# Shaping a minibinder for a marR-type protein

The target is a bacterial HTH marR-type domain-containing protein.

Target sequence: MPHHNHPGLGELLRYVGELVERGAENHYKQMGLNYRARFTPVLRALQSGLQTVTEITAHSHLTQGAVSQTVAQMEAEGLIVRQRQDDGRKSLIVLTEHGRSLVETLGAHWAATFAVIESLEHDIGHPLRRVLEDAATALERQDFGARLTQIKQEQAS

Starting binder sequence: PTREDLIELSKKVENLREVEPEERKAPAREIAAEIERIAGDDPEIRALLEKLRAAIAEEGNPKRRYAILAATMEILFRVLFVANERLREANQ

Co-folded model of the target and the binder:
């Protein structure tokens, strides 16, 4: 049971995220897959043809620091290598054979995760992912601080 | 499939996520036809297309209607994997 009577939105979002990620990780650990939920955004970005930390960051909801740390861990686990470009000294992130094999295996499991999330949404009666995507879009358009300013101005009228 | 085909397919699948589950059958049929056109003769993609078509054909079971997006996503991930392997082999 949660030990909070009235947790803030940020705390609730973090807790729900941990439940989803740990649930998936524990499931795949039992199957012998070293599935790390934090690798998924990087793996999908690489599958989509992105090759640099900057590109991956731009197409994720992660900071560049978090992406860099994840890439370093994936390199240490033999899933990727840094591949130098020619004269540009550009370092591209490339899947190893082990990494490509993992991505192939994970496709069905990523798809199953979509089904689990929709089943969860059915159980709670709310389209949770769509609501969160809409909230993110709205906050990117007008951030929380600007919304605070607006509300305070309305209260002063 | 070309890189542009993959981008367009990915966009169609993303748009499917915004469609109400009950209204996904028609756009999923369009996506299935596109996948069949661009994926060629990959036997695993054909098997996944049968799974998607079964989900589309399902009537009266509310829980099965959510399977359309998941089956479509599974095919997309397989198409992307196969296309990336072909591009890697071509670049040698």
């Amino acid at each position: 049971m949660p030990h909070h009577n009235h947790p803030g939105l940020g705390e609730l979002l973090r807790y729900v995220g941990e439940l989803v990620e740990r649930g998936a990780e524990n499931h795949y650990k039992q199957m012998g897959l070293n599935y790390r939920a934090r690798f998924t955004p990087v793996l999908r970005a690489l599958q989509s043809g992105l090759q640099t930390v900057t590109e991956i960051t731009a197409h994720s909801h992660l900071t560049q620091g978090a992406v860099s740390q994840t890439v370093a861990q994936m390199e240490a686990e033999g899933l990727i290598v840094r591949q130098r470009q020619d004269d540009g000294r550009k370092s591209l992130i490339v899947l190893t054979e082990h990494g490509r094999s993992l991505v192939e295996t994970l496709g069905a499991h990523w798809a199953a995760t979509f089904a689990v999330i929709e089943s969860l949404e059915h159980d709670i009666g709310h389209p949770l992912r769509r609501v969160l995507e809409d909230a993110a879009t709205a906050l990117e358009r007008q951030d929380f601080g600007a919304r605070l300013t607006q509300i305070k101005q309305e209260q002063a009228s | 499939p070309t890189r542009e085909d993959l981008i367009e397919l990915s966009k169609k699948v993303e748009n499917l996520r915004e469609v109400e589950p009950e209204e996904r059958k028609a756009p999923a049929r369009e996506i299935a036809a596109e996948i069949e056109r661009i994926a060629g003769d990959d036997p695993e993609i054909r098997a996944l297309l049968e799974k998607l078509r079964a989900a589309i054909a399902e009537e009266g079971n509310p829980k099965r209607r959510y399977a359309i997006l998941a089956a479509t996503m599974e095919i997309l991930f397989r198409v992307l994997f196969v296309a990336n392997e072909r591009l890697r082999e071509a670049n040698q």

Every structure and binding outcome here is a prediction from computation, not a measurement.

## The binder's loops

Problem: What impact does E20Q have on the binder's predicted binding strength?

Solution: Predicted strength is essentially unaffected. Binder E20 lies in a loop and makes no lasting contact with the target, and neither does glutamine. Its charge appears to matter little, and the starting design stays.

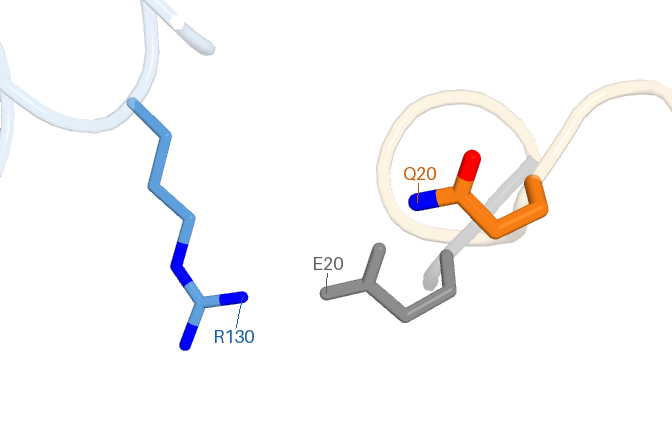
E20Q is shown with target R130, with the old side chain gray, the new one orange and target residues blue, as in all the close-ups. These views use one predicted model apiece and draw its polar contacts as dashes; the text follows the consensus of the predictions, so the two can differ.

Problem: In your opinion, does E59A push the predicted affinity up or down?

Solution: Neither direction, it seems. This loop position has no stable contact with the target as glutamate or as alanine, so shortening it costs the interface nothing evident. The mutation is not kept.

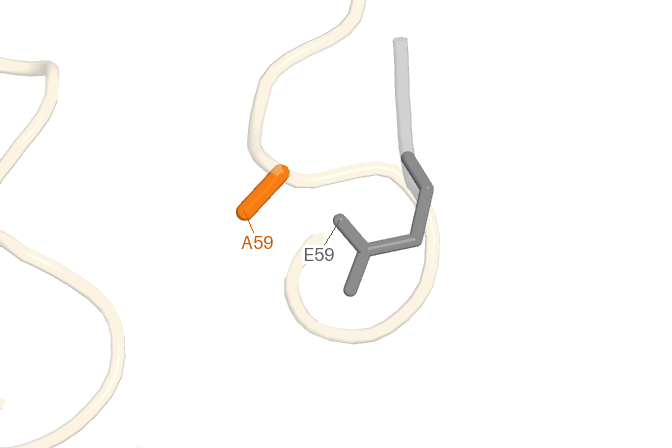
E59A is shown with the old binder laid onto the new pose and no target residue near enough to draw.

## The middle of helix 4

Problem: How should the F77R design rank against the best design so far in binding the target?

Solution: Far below it, according to the prediction. Binder F77, on helix 4, rests its ring against target G107, W110 and F114, while its backbone hydrogen-bonds to target Q47. With arginine, no reliable bound arrangement emerges. A charged, flexible side chain is probably a poor match for this largely nonpolar patch, and F77 stays.

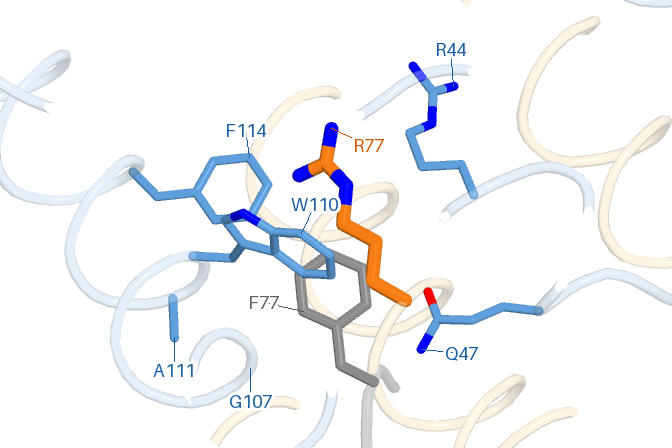
F77R is shown with target R44, Q47, G107, W110, A111 and F114.

Problem: Is the A70L design a weaker or stronger partner for the target?

Solution: Much stronger, the prediction suggests. Binder A70 only grazes target A111 and A115, whereas leucine settles against A111 and A112. Alanines leave room on a helix surface, and the larger hydrophobic side chain likely fills it. A70L is carried forward in the new best design so far.

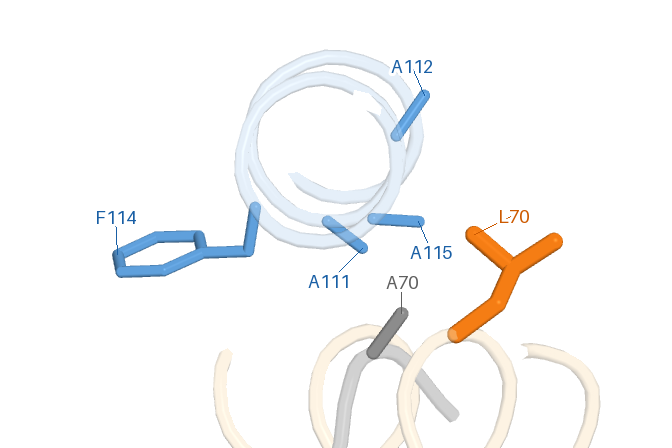
A70L is shown with target A111, A112, F114 and A115.

Problem: Can you tell whether T72A improves or worsens predicted binding?

Solution: Neither; it looks neutral. Binder position 72 is on helix 4, but neither threonine nor alanine holds a contact with the target. Elsewhere, binder E14 gains a salt bridge to target R44, and the backbone of binder R17 gains a hydrogen bond to target R129. These bring no clear benefit, and T72 stays.

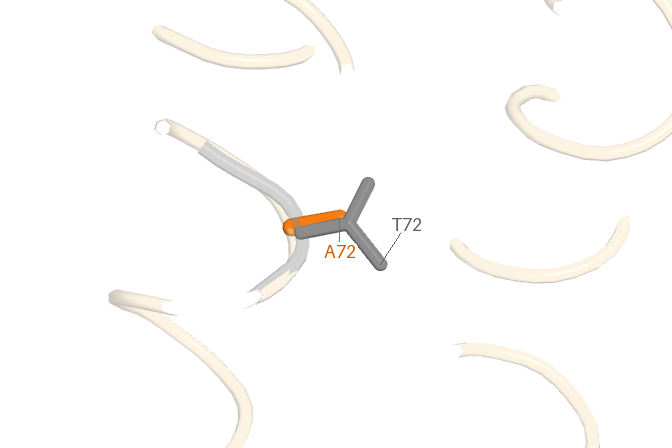
T72A is shown with no target residue within drawing range.

## Helix 4 along target R100 to A112

Problem: What is the expected binding outcome of F81S?

Solution: Probably greatly diminished binding. Binder F81 lies against target R100 and E104, charged residues whose carbon stems can support a ring. With serine, the binder has no convincing placement on the target. Such a small, polar side chain presumably cannot cover this surface, and the mutation is dropped.

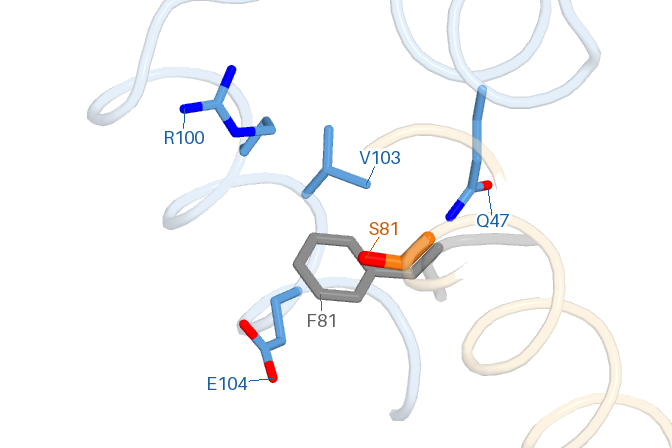
F81S is shown with target Q47, R100, V103 and E104.

Problem: Identify the impact of F81L on predicted binding strength.

Solution: Predicted strength decreases. Leucine keeps the ring's contacts with target R100 and E104 and adds V103, but its neighbours rearrange. Binder N84 stops packing against target Q47 and hydrogen-bonds to the backbone of target S48, while binder F77 picks up packing with Q47. Binder R88 leaves target R100, and binder R78 comes near that like charge.

Taken with serine, this suggests that hydrophobic bulk helps at position 81 and that the broad ring fits best of those tried. F81 stays.

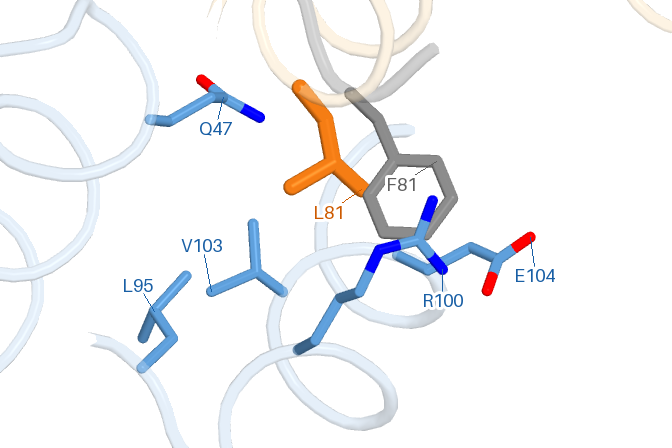
F81L is shown with target Q47, L95, R100, V103 and E104.

Problem: Would you expect E85L to move affinity up or down?

Solution: Sharply down, in the prediction. Binder E85 forms a salt bridge with target R100, while leucine finds no lasting partner. New packing between binder L69 and target A115 does not compensate. The charge pair appears to be important, and E85 is retained.

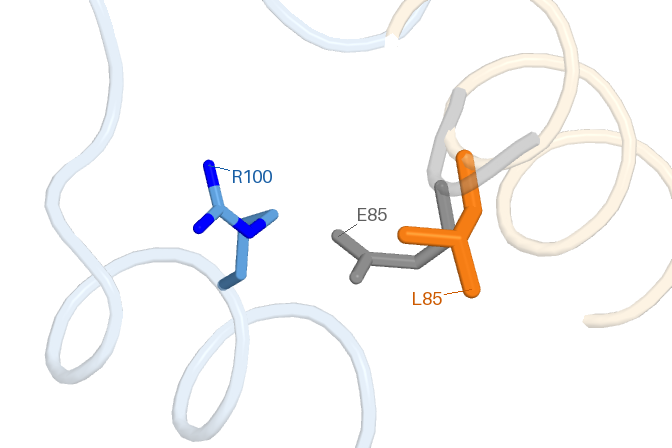
E85L is shown with target R100.

Problem: Where should R78E rank relative to the best design so far?

Solution: Far below it in predicted binding. Binder R78 makes a salt bridge with target E104, and the glutamate design yields no dependable complex. Reversing the charge likely turns an attraction into a repulsion, so R78 stays.

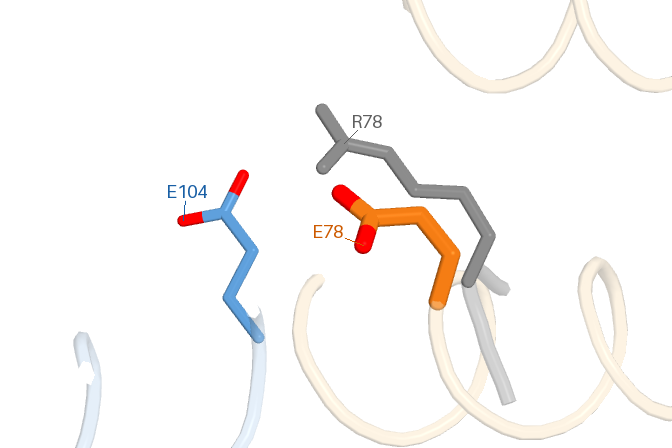
R78E is shown with target E104.

Problem: Does L70G make the binder a weaker or stronger partner?

Solution: Much weaker, the model indicates. Binder L70 fits against target A111 and A112, but glycine only brushes A111. Binder N84 also loses its packing with target Q47. Leucine outperforms both alanine and glycine, which points to a need for nonpolar bulk here, and glycine may also loosen the helix. L70 remains.

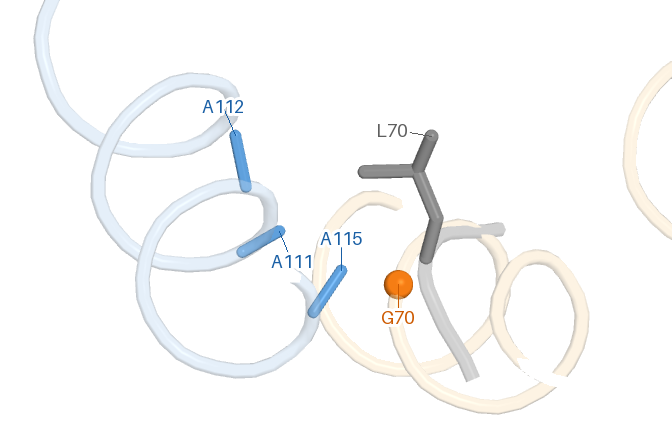
L70G is shown with target A111, A112 and A115.

Problem: Can you say whether R88D improves or worsens binding to the target?

Solution: It is predicted to worsen it greatly. Binder R88, near the end of helix 4, lies against target R100 even though both are positive. Aspartate offers the opposite charge, yet hardly reaches R100 and forms no salt bridge. The long side chain's packing may be worth more than its repulsion costs, and R88 is kept.

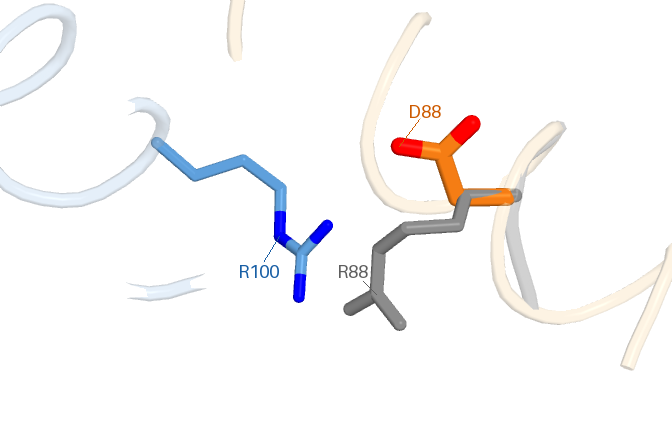
R88D is shown with target R100.

Problem: What binding outcome do you expect from F77N?

Solution: Predicted binding falls steeply. In the best design so far, binder F77 nestles among target R44, G107, W110, A111 and F114, with its backbone hydrogen-bonded to Q47. Asparagine, like arginine, leaves no trustworthy bound structure. Since a short neutral polar residue and a long charged one both fare badly, the site probably needs a large nonpolar group. F77 stays.

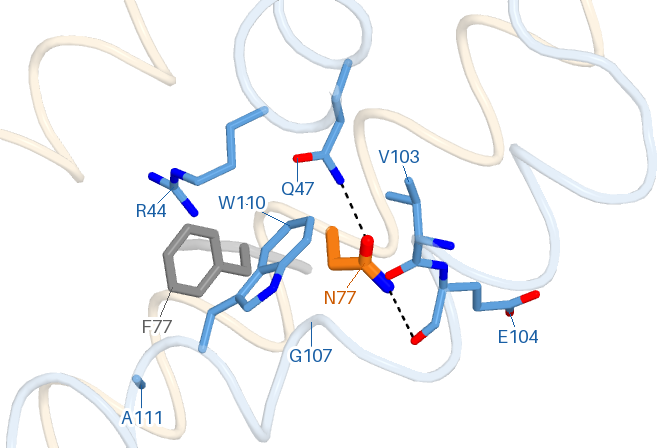
F77N is shown with target R44, Q47, V103, E104, G107, W110 and A111.

## Helix 1 beside target F114 and R129

Problem: What is the impact of R17W on binding strength?

Solution: Predicted strength decreases greatly. Binder R17, on helix 1, lies against target F114 and R129, close to the latter's positive charge. Tryptophan keeps both contacts, adds target I117 and removes the like charge. Elsewhere, binder R3 gains a hydrogen bond to the backbone of target G49, but binder F77 loses its packing with target R44, as does binder N84 with target Q47.

The local contacts do not explain the drop, though the bulky ring may shift how helix 4 sits. The mutation is dropped.

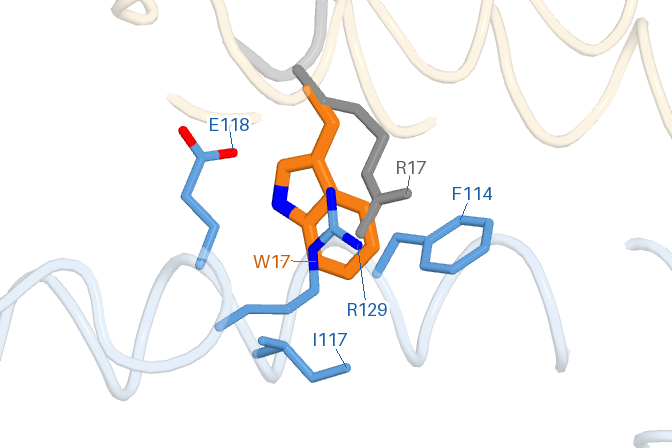
R17W is shown with target F114, I117, E118 and R129.

Problem: What is your view on whether R17E sends affinity up or down?

Solution: Far down, by the prediction. Glutamate might seem a natural partner for target R129, but it loses the contact that binder R17 has there and touches only target F114. Both replacements remove the like charge and both fare poorly, so arginine's long, flexible shape or its charge may suit the wider surroundings. R17 is retained.

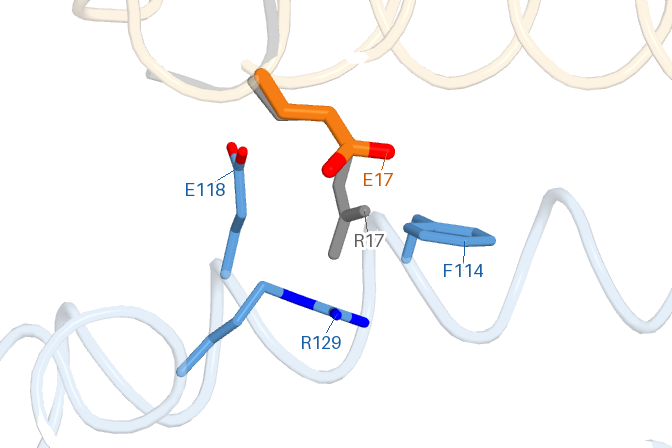
R17E is shown with target F114, E118 and R129.

## Near target E104 and H122

Problem: How should the E44K design be ranked against the best design so far?

Solution: Above it in predicted binding. Binder E44, on helix 3, sits close to the equally negative target E104. Lysine makes only glancing contact with E104, so the gain probably comes from relieving repulsion, perhaps helped by attraction at a distance. E44K joins A70L in the best design so far.

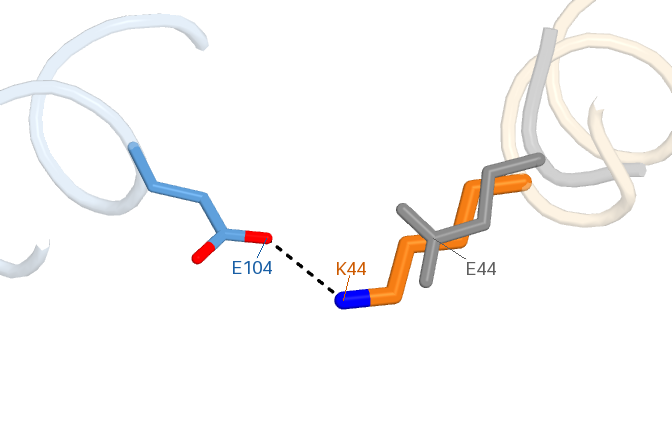
E44K is shown with target E104.

Problem: Is the R65K design a weaker or stronger partner for the target?

Solution: Weaker, as modelled. Binder R65, on helix 4, lies against target H122, and lysine trades that packing for a hydrogen bond. Binder E14 also gains a salt bridge to target R129 while coming near the negative target E133. Arginine's flat tip may suit the histidine ring better, although the contacts do not settle the cause. R65 stays.

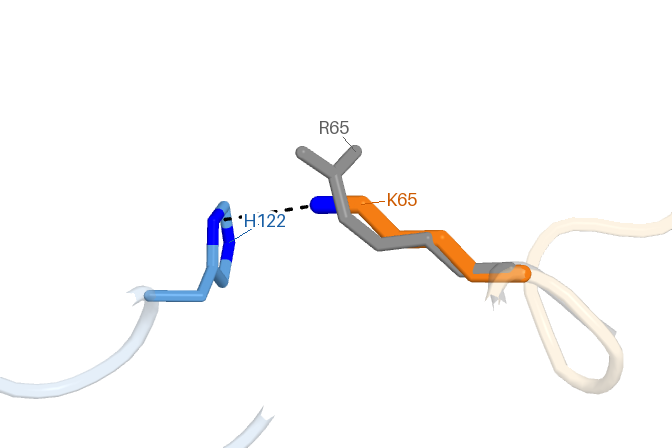
R65K is shown with target H122.

## What this target wants

The best design overall carries A70L and E44K. It has a confidently modelled interface and is predicted to bind far better than the starting design.

Final binder sequence: PTREDLIELSKKVENLREVEPEERKAPAREIAAEIERIAGDDPKIRALLEKLRAAIAEEGNPKRRYAILLATMEILFRVLFVANERLREANQ

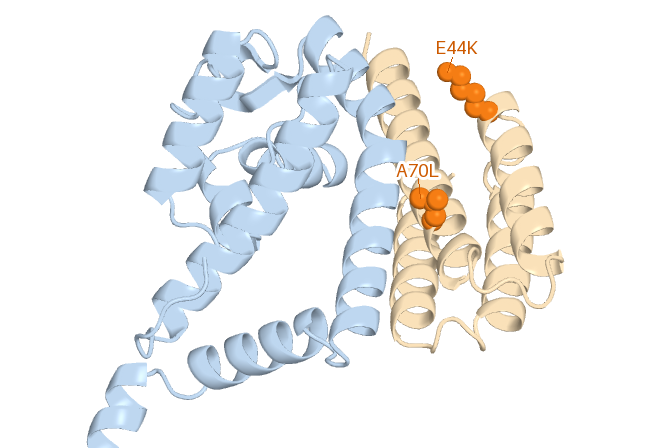
The whole final complex is shown with the target pale blue, the binder pale orange and the side chains that differ from the start as orange spheres.

The predictions favor a binder whose helix 4 presents large hydrophobic side chains: L70 against target A111 and A112, F77 at the patch around target W110 and F114, and F81 across target R100 and E104. Binder Y66, L69 and M73 extend this face, and binder R24 pairs with target E118, though none of these is tested by mutation.

Around that core, the predictions favor opposite charges, with binder R78 and K44 toward target E104 and binder E85 toward target R100. They also favor arginine at binder positions 17, 65 and 88, beside target R129, H122 and R100 respectively. The mutations tried at binder positions 20, 59 and 72 make little predicted difference.

The predictions argue against polar residues at binder positions 77 and 81, small residues at 70, negative charge facing target E104, and giving up the salt bridge at 85. They also caution against replacing a well-packed arginine merely because it lies near another positive charge.